The binder covers a patch on an ArsR family transcriptional regulator from Actinomycetota where helices meet a serine-rich loop. Acidic side chains lie there beside small nonpolar ones, a histidine and a tryptophan.

Target sequence: MTTAIAALTDDHCRALAKVAERPRRHDRLVVDLSDDLPGAGATDRGAEALVWLDAHGLASGPSSALGVWQLTSRGRAMLGQVQSRVGGQ

The binder is a nanobody (VHH), starting as: QVQLVESGGGSVQAGGSLRLSCAASGTTLSNGLMGWFRQAPGKEREGVAALSVRDGSTYYADSVKGRFTVSLDNAKNTVYLQMNSLKPEDTALYYCAANRFSSRLTLNPRMYAYWGQGTQVTVSA

Predicted complex (target, then binder):
Amino acid sequence: MTTAIAALTDDHCRALAKVAERPRRHDRLVVDLSDDLPGAGATDRGAEALVWLDAHGLASGPSSALGVWQLTSRGRAMLGQVQSRVGGQ
Amino acid sequence: QVQLVESGGGSVQAGGSLRLSCAASGTTLSNGLMGWFRQAPGKEREGVAALSVRDGSTYYADSVKGRFTVSLDNAKNTVYLQMNSLKPEDTALYYCAANRFSSRLTLNPRMYAYWGQGTQVTVSA
């Protein structure tokens, strides 16, 4: 499952960056990501973005209550591309 | 990663019963969600039932409450959907879906990362 940078929404990009910041359990990550998302429905949108990243092989969600979210190798590469695009202003 | 295989679909007369199975493999689901969804031709996919693997709690769409029961066999890593009192409007392609991490029970398909290929259920009047 390979995902092009053009398929990413702003929510996906923010979620990638939030996962990369530091290891966090799922509930904490949803709260922290939601605080960064503008507009209505931030909690639901944050959770949906994380599920999307897991489904597309960009992040790996924990399989236990004590586990943490991590970026995959593809997710780290994609984040670099996203940050280069933003930083290229 | 997680692979989901549905089975048990078929044709049945209204008022009949079917039991669908969804076998999960590739990773443990000890702390995730399992869900059943369905899609009739020309309609959007809709949630039917969800189950938390961790604690066995369940949630159902109003249209199936009292008729459908979702359950889990942890030893076989398999979730079931018992469908009783079937109606023609239950005709659809039924999908099993899952995620690997703790989440609130929900019938929102965007909250499910892994999907099966679907099994057809046809209910004749």

All structures and effects on binding described here are computed predictions, and none has been measured. Numbering runs sequentially along each chain, not by an antibody scheme. Each step edits the incumbent, the best design so far. Residues belong to the binder unless marked as the target's.

Problem 1. N31 in CDR1 rests against target S64 and A65. In CDR3, R104 grazes target D44, and M111 lies across target A47, E48 and V51. What does N31→S/R104→H/M111→Y do?

Solution. It is predicted to impair binding greatly, so the starting design stays. No reliable bound arrangement emerges. A rigid tyrosine ring may fit the helix less well than flexible methionine, but any of the edits could be responsible.

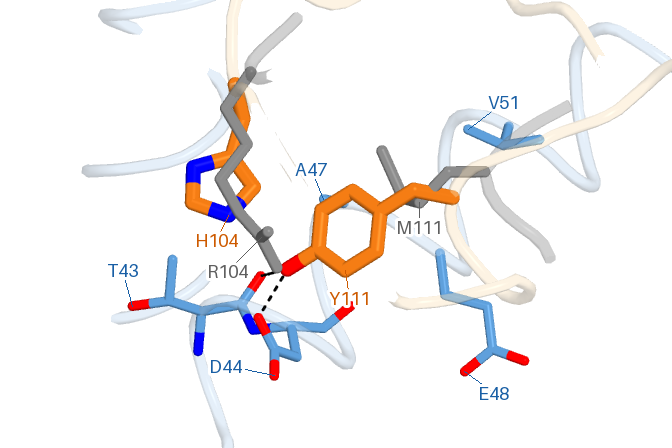
M111→Y and R104→H near target D44, A47, E48 and V51, with old side chains gray, new ones orange and target residues blue. Here and below, any dashes link polar atoms that lie close in one sampled model; the discussion ignores those that don't recur across predictions.

Problem 2. N31 contacts target S64 and A65, S102 brushes target H26, and Y114 leans on and hydrogen-bonds to target D54. How does N31→S/S102→R/Y114→F fare?

Solution. It scores below the incumbent and is dropped. Its placement on the target is uncertain. Phenylalanine lacks tyrosine's hydrogen-bonding hydroxyl, and arginine may be too long for the space beside target H26.

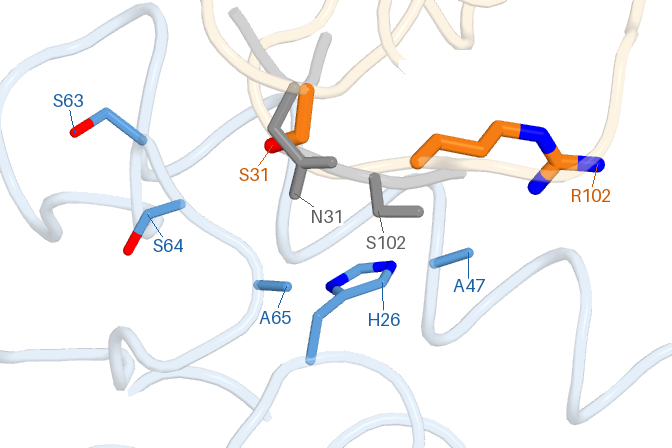
N31→S and S102→R with target H26, S63, S64 and A65.

Problem 3. S102 makes only glancing contact with target H26. What follows from S102→D alone?

Solution. The design is predicted to bind much more tightly and becomes the incumbent. D102 presses against target H26 and hydrogen-bonds to it, although R100 loses its hydrogen bond to target S60. A short carboxylate is a good acceptor for a histidine ring NH, which probably accounts for the gain.

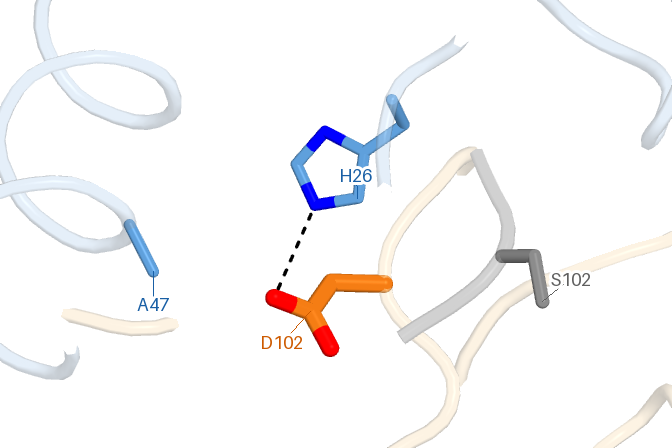
S102→D beside target H26 and A47.

Problem 4. S30 in CDR1 hydrogen-bonds to the backbone of target S63. What is the effect of S30→F?

Solution. The edit is predicted to impair binding and is not kept. F30 finds no lasting contact with the target. The likely cost is trading a hydrogen bond for a nonpolar ring that offers this polar loop nothing in return.

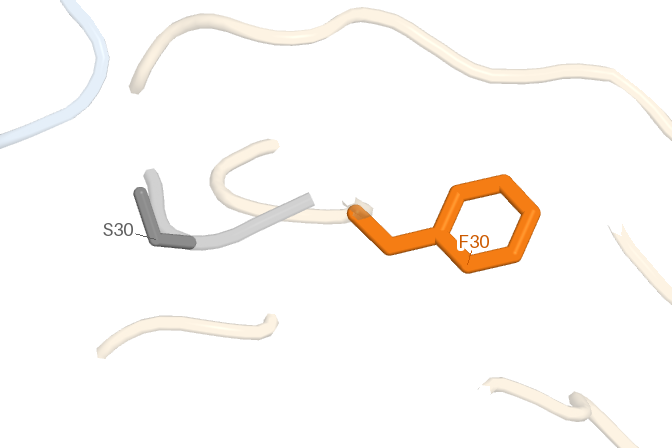
S30→F, with the old binder laid onto the new pose and no target residue near enough to draw.

Problem 5. T27 in CDR1 skims target S63, R110 lies against target E48 in a salt bridge, and M111 covers target A47, E48 and V51. How does T27→Y/R110→H/M111→H compare?

Solution. It scores below the incumbent, which stands. The binder shifts: Y27 has no stable partner, H110 touches target D44 and E48 and hydrogen-bonds to the latter, and H111 retains only target A47. D102 exchanges its bond to target H26 for bonds to the backbone of target P62 and S64, while S30 and R100 lose their bonds to that loop. The new contacts apparently do not repay those lost.

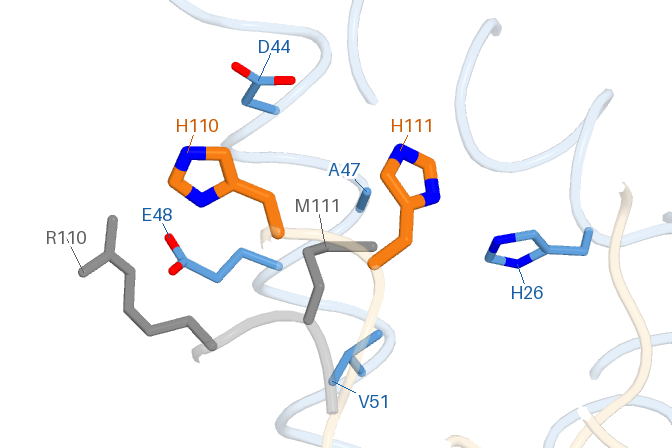
M111→H and R110→H with target D44, A47, E48 and V51.

Problem 6. S30 hydrogen-bonds to the backbone of target S63, and D102 to target H26. What happens with S30→L/D102→Q?

Solution. This variant is predicted to bind much more weakly and is discarded. L30 makes no steady contact, Q102 scarcely reaches target H26, and R100 loses its bond to the backbone of target G61. Longer, neutral glutamine seems a poor substitute for aspartate, though leucine may share the blame.

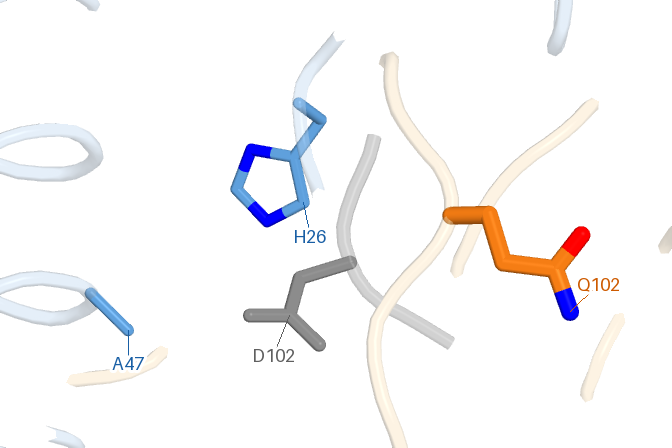
D102→Q beside target H26 and A47.

Problem 7. S30 bonds to the backbone of target S63, S103 has no lasting target contact, and Y114 hydrogen-bonds to target D54. Where does S30→Q/S103→T/Y114→Q land?

Solution. It scores above the incumbent, and all three edits carry forward. Q114 preserves the bond to target D54, Q30 lightly touches target S63 and S64, and T103 remains unengaged. R100 gains a hydrogen bond to target S63. An amide can plausibly replace tyrosine's hydroxyl as a donor, but no single edit can be credited.

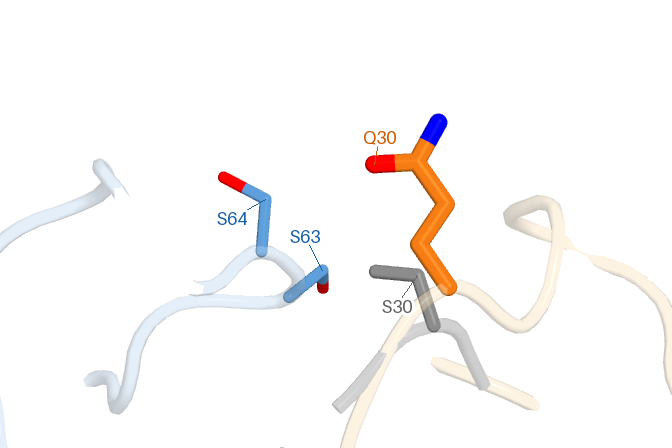
S30→Q next to target S63 and S64.

Problem 8. Q30 grazes target S63 and S64, and Y112 just reaches target V51. What comes of Q30→Y/Y112→G?

Solution. The pair is predicted to impair binding severely and is rejected. The complex cannot be modelled with confidence, and such light contacts do not explain so large a loss. Glycine may loosen CDR3 by removing a ring that supports its shape.

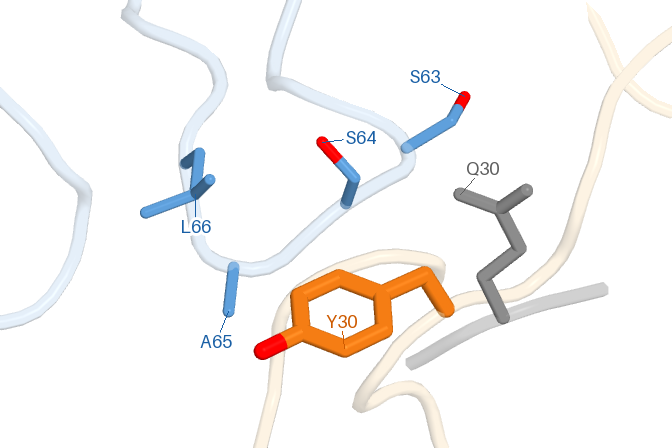
Q30→Y, laid onto the earlier design's pose, near target S63, S64, A65 and L66.

Problem 9. L33 has no steady target contact. R100 forms a salt bridge with target D54 and hydrogen-bonds to target S63 and the backbone of target G61. What does L33→I/R100→T do?

Solution. It is predicted to improve binding, giving a new incumbent. T100 hydrogen-bonds to the backbone of target P62 and nestles against target S63. N31 gains contact with target A65, A113 leaves target A55, and I33 stays off the interface. Short threonine may let the binder sit more snugly against the loop, offsetting the lost salt bridge, though I33 could contribute indirectly.

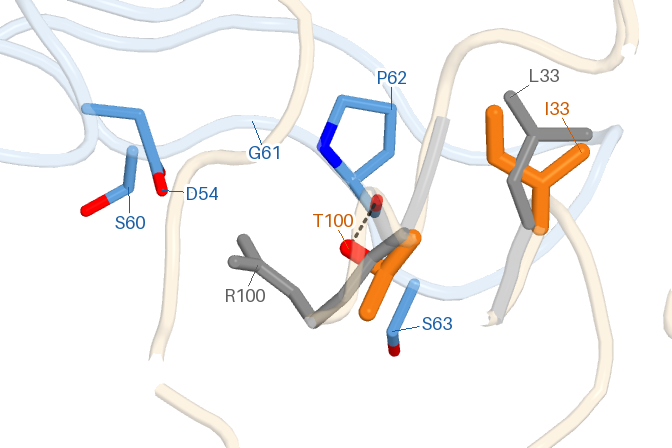
R100→T and L33→I with target D54, G61, P62 and S63.

Problem 10. D102 bonds to target H26, M111 spans target A47, E48 and V51, and A113 rests on target D54. How does D102→S/M111→L/A113→S fare?

Solution. It scores far below the incumbent and is set aside. S113 touches target V51, D54 and A55 and hydrogen-bonds to that aspartate. However, S102 only brushes target H26, L111 misses target V51, and N108 and Q114 lose their bonds to target E48 and D54, respectively. Undoing the favorable D102 probably explains part of the drop.

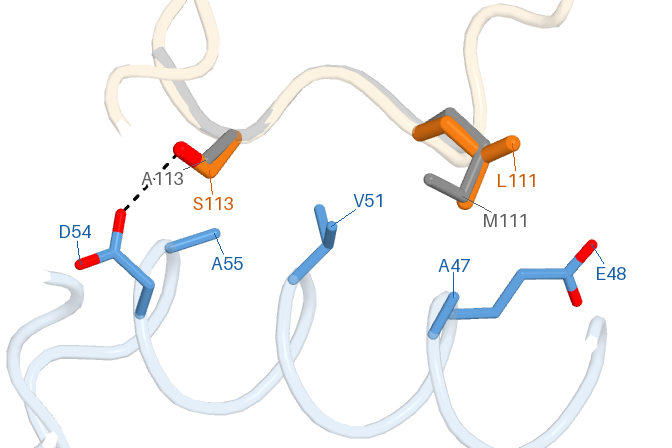
M111→L and A113→S along target A47, E48, V51, D54 and A55.

Problem 11. M111 sits against target A47, E48 and V51. What results from M111→K alone?

Solution. The nanobody is predicted to bind far more weakly, so methionine stays. No dependable pose is found. Although target E48 is acidic, the neighboring alanine and valine are nonpolar, and burying a charge against them probably costs more than any attraction returns.

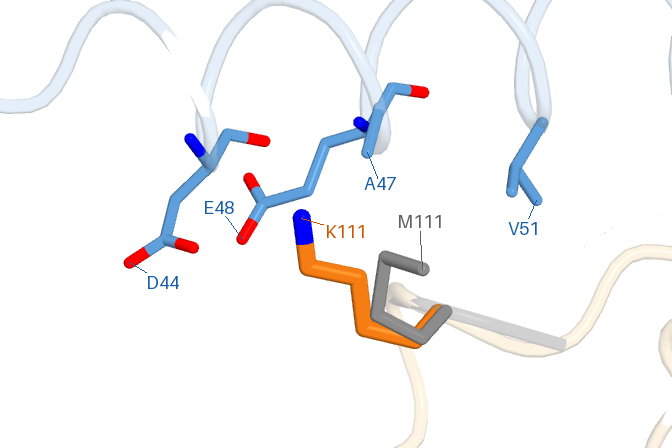
M111→K, laid onto the earlier design's pose, with target D44, A47, E48 and V51.

Problem 12. Q30 skims target S63 and S64, and N99 in CDR3 lightly touches target V51. What about Q30→N/N99→W?

Solution. This step scores far below the incumbent and is not retained. W99 contacts target H26, V51 and W69 and hydrogen-bonds to target D54, while N30 has no steady partner. T100 loses its bond to target P62, and N31 swaps its contacts with target S64 and A65 for a bond to the backbone of target S63. The bulky indole may win its contacts at the expense of the fit along the loop.

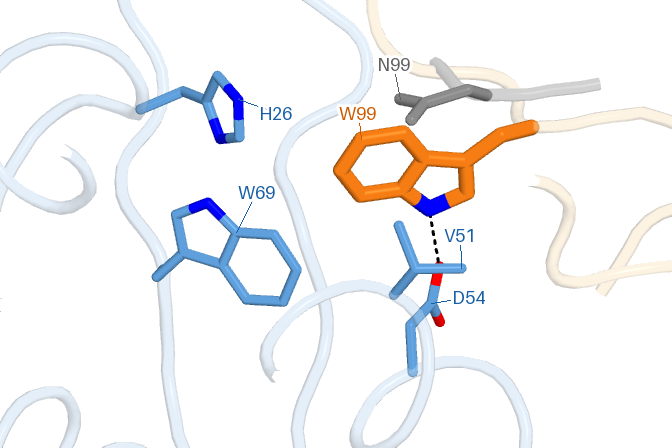
N99→W among target H26, V51, D54 and W69.

Problem 13. T100 bonds to the backbone of target P62 and touches target S63, while Q114 bonds to target D54. What happens when T100→R/Q114→Y restores the starting residues?

Solution. The reversal is predicted to impair binding sharply, and the incumbent holds. R100 recovers its salt bridge with target D54 and its bonds to target G61 and S63, but Y114 hardly meets that aspartate. N31 parts from target A65, and A113 from target D54. This suggests that at least one of the smaller residues matters, perhaps by easing crowding.

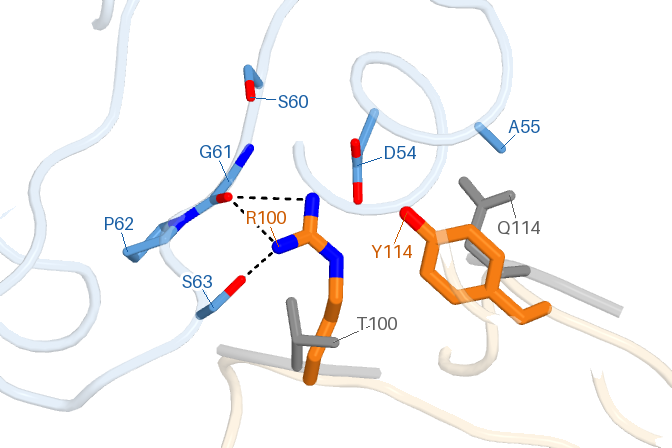
T100→R and Q114→Y with target D54, G61, P62 and S63.

Problem 14. F101 nests among target H26, V51, D54, G61, P62 and W69. Y112 grazes target V51, and A113 lies on target D54. How does F101→Y/Y112→K/A113→R compare?

Solution. It scores far below the incumbent and is dropped, with no trustworthy pose to inspect. The pocket around F101 may lack room for a hydroxyl, but the two added positive charges could also disturb CDR3.

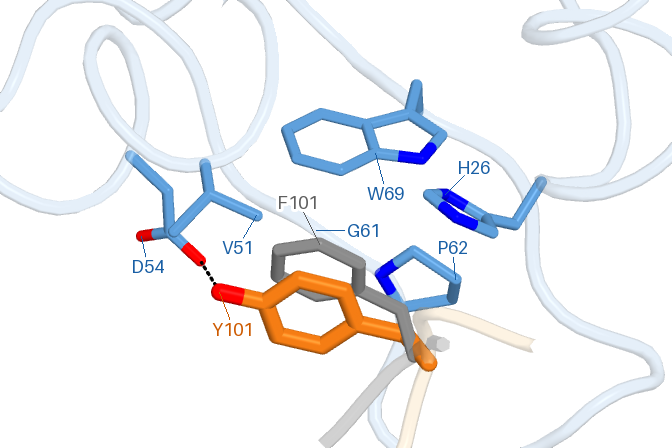
F101→Y among target H26, V51, D54, G61, P62 and W69.

Problem 15. N31 contacts target S64 and A65, F101 fills the pocket beside target W69, and R110 leans on target E48. What does N31→I/F101→K/R110→K do?

Solution. The result is predicted to bind much more weakly, leaving the incumbent in place. Its bound position is unresolved. Replacing an enclosed aromatic ring with a charged chain is a likely cause, though this step does not isolate it.

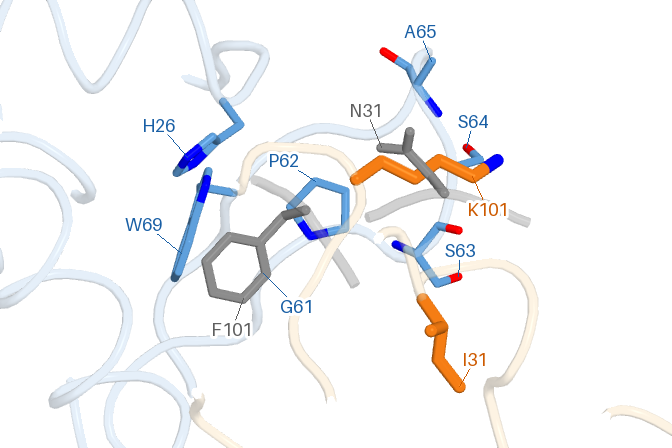
F101→K and N31→I, laid onto the earlier design's pose, with target H26, P62, S64, A65 and W69.

Problem 16. T100 holds target P62 and S63, F101 occupies its pocket, and D102 bonds to target H26. What follows from T100→R/F101→S/D102→F?

Solution. Together they are predicted to impair binding heavily, and none is kept. No convincing complex emerges. Serine presumably leaves the pocket underfilled, and phenylalanine at position 102 cannot reproduce aspartate's hydrogen bond.

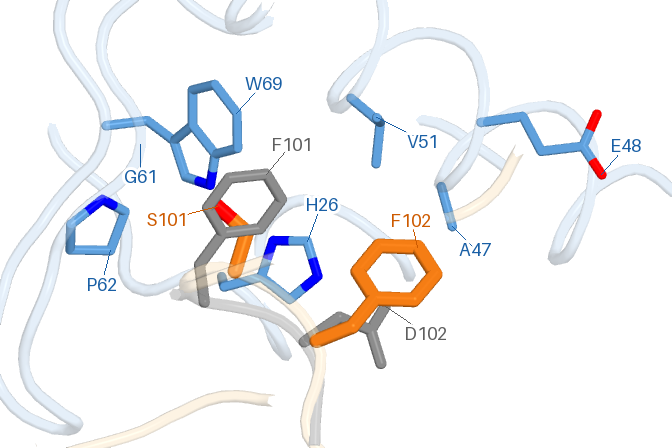
F101→S and D102→F, laid onto the earlier design's pose, with target H26, A47, V51, P62 and W69.

Problem 17. T100 engages target P62 and S63, R104 forms a salt bridge with target D44, and A113 touches target D54. Where does T100→G/R104→V/A113→T land?

Solution. It scores far below the incumbent and is rejected. The model cannot place it reliably. Valine cannot form the salt bridge, glycine may slacken CDR3, and branched threonine may crowd target D54, but their shares cannot be separated.

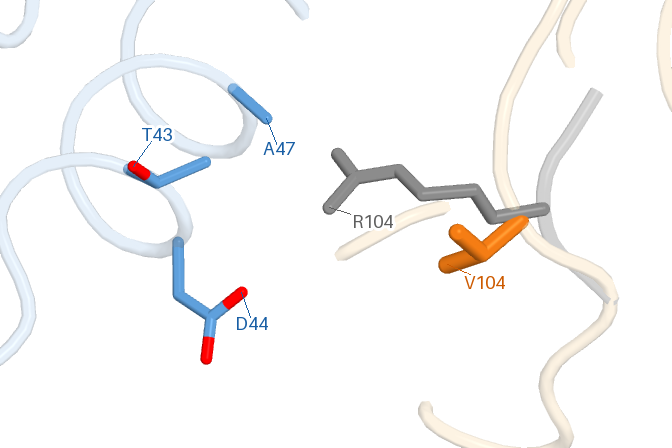
R104→V, laid onto the earlier design's pose, near target T43, D44 and A47.

The best design is the incumbent from step 9. It carries S30→Q/L33→I/R100→T/S102→D/S103→T/Y114→Q and is predicted to bind much more tightly than the start, with a confidently modelled interface.

Final sequence: QVQLVESGGGSVQAGGSLRLSCAASGTTLQNGIMGWFRQAPGKEREGVAALSVRDGSTYYADSVKGRFTVSLDNAKNTVYLQMNSLKPEDTALYYCAANTFDTRLTLNPRMYAQWGQGTQVTVSA

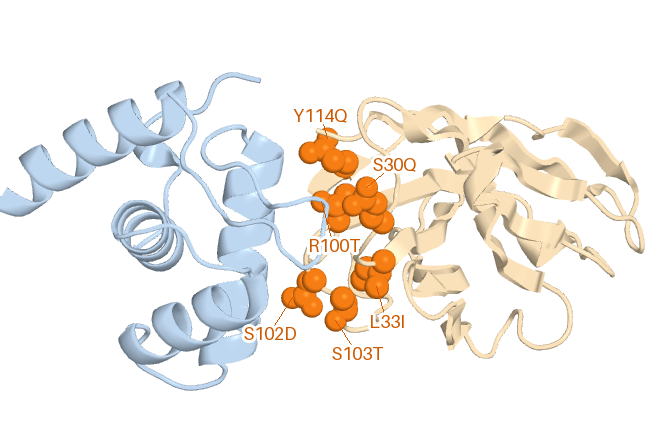
The whole final complex, with the target pale blue, the binder pale orange and side chains that differ from the start as orange spheres.

The predictions favor an interface carried by CDR3, with a nonpolar center and a polar rim. At the center, F101 fills the pocket lined by target H26, V51, P62 and W69, and flexible, uncharged M111 spans target A47, E48 and V51. Beside them, a short acidic residue at position 102 hydrogen-bonds to target H26. Single edits support D102 and M111, whereas the case for F101 rests on its contacts and on combined edits.

Around the rim, the predictions favor compact T100 against the target's loop together with Q114 as a donor to target D54, where small A113 also rests. The best design keeps R104 paired with target D44, N108 and R110 at target E48, and polar T27 and N31 along target S63 to A65, although none of these is tested alone.

The predictions argue against lysine at position 111 and phenylalanine at 30, and against giving up D102. Less directly, they disfavor replacing F101, putting tryptophan at 99 or removing the ring at 112. Extra contacts, even a salt bridge, do not bring tighter predicted binding in the variants that lose their fit elsewhere to make them.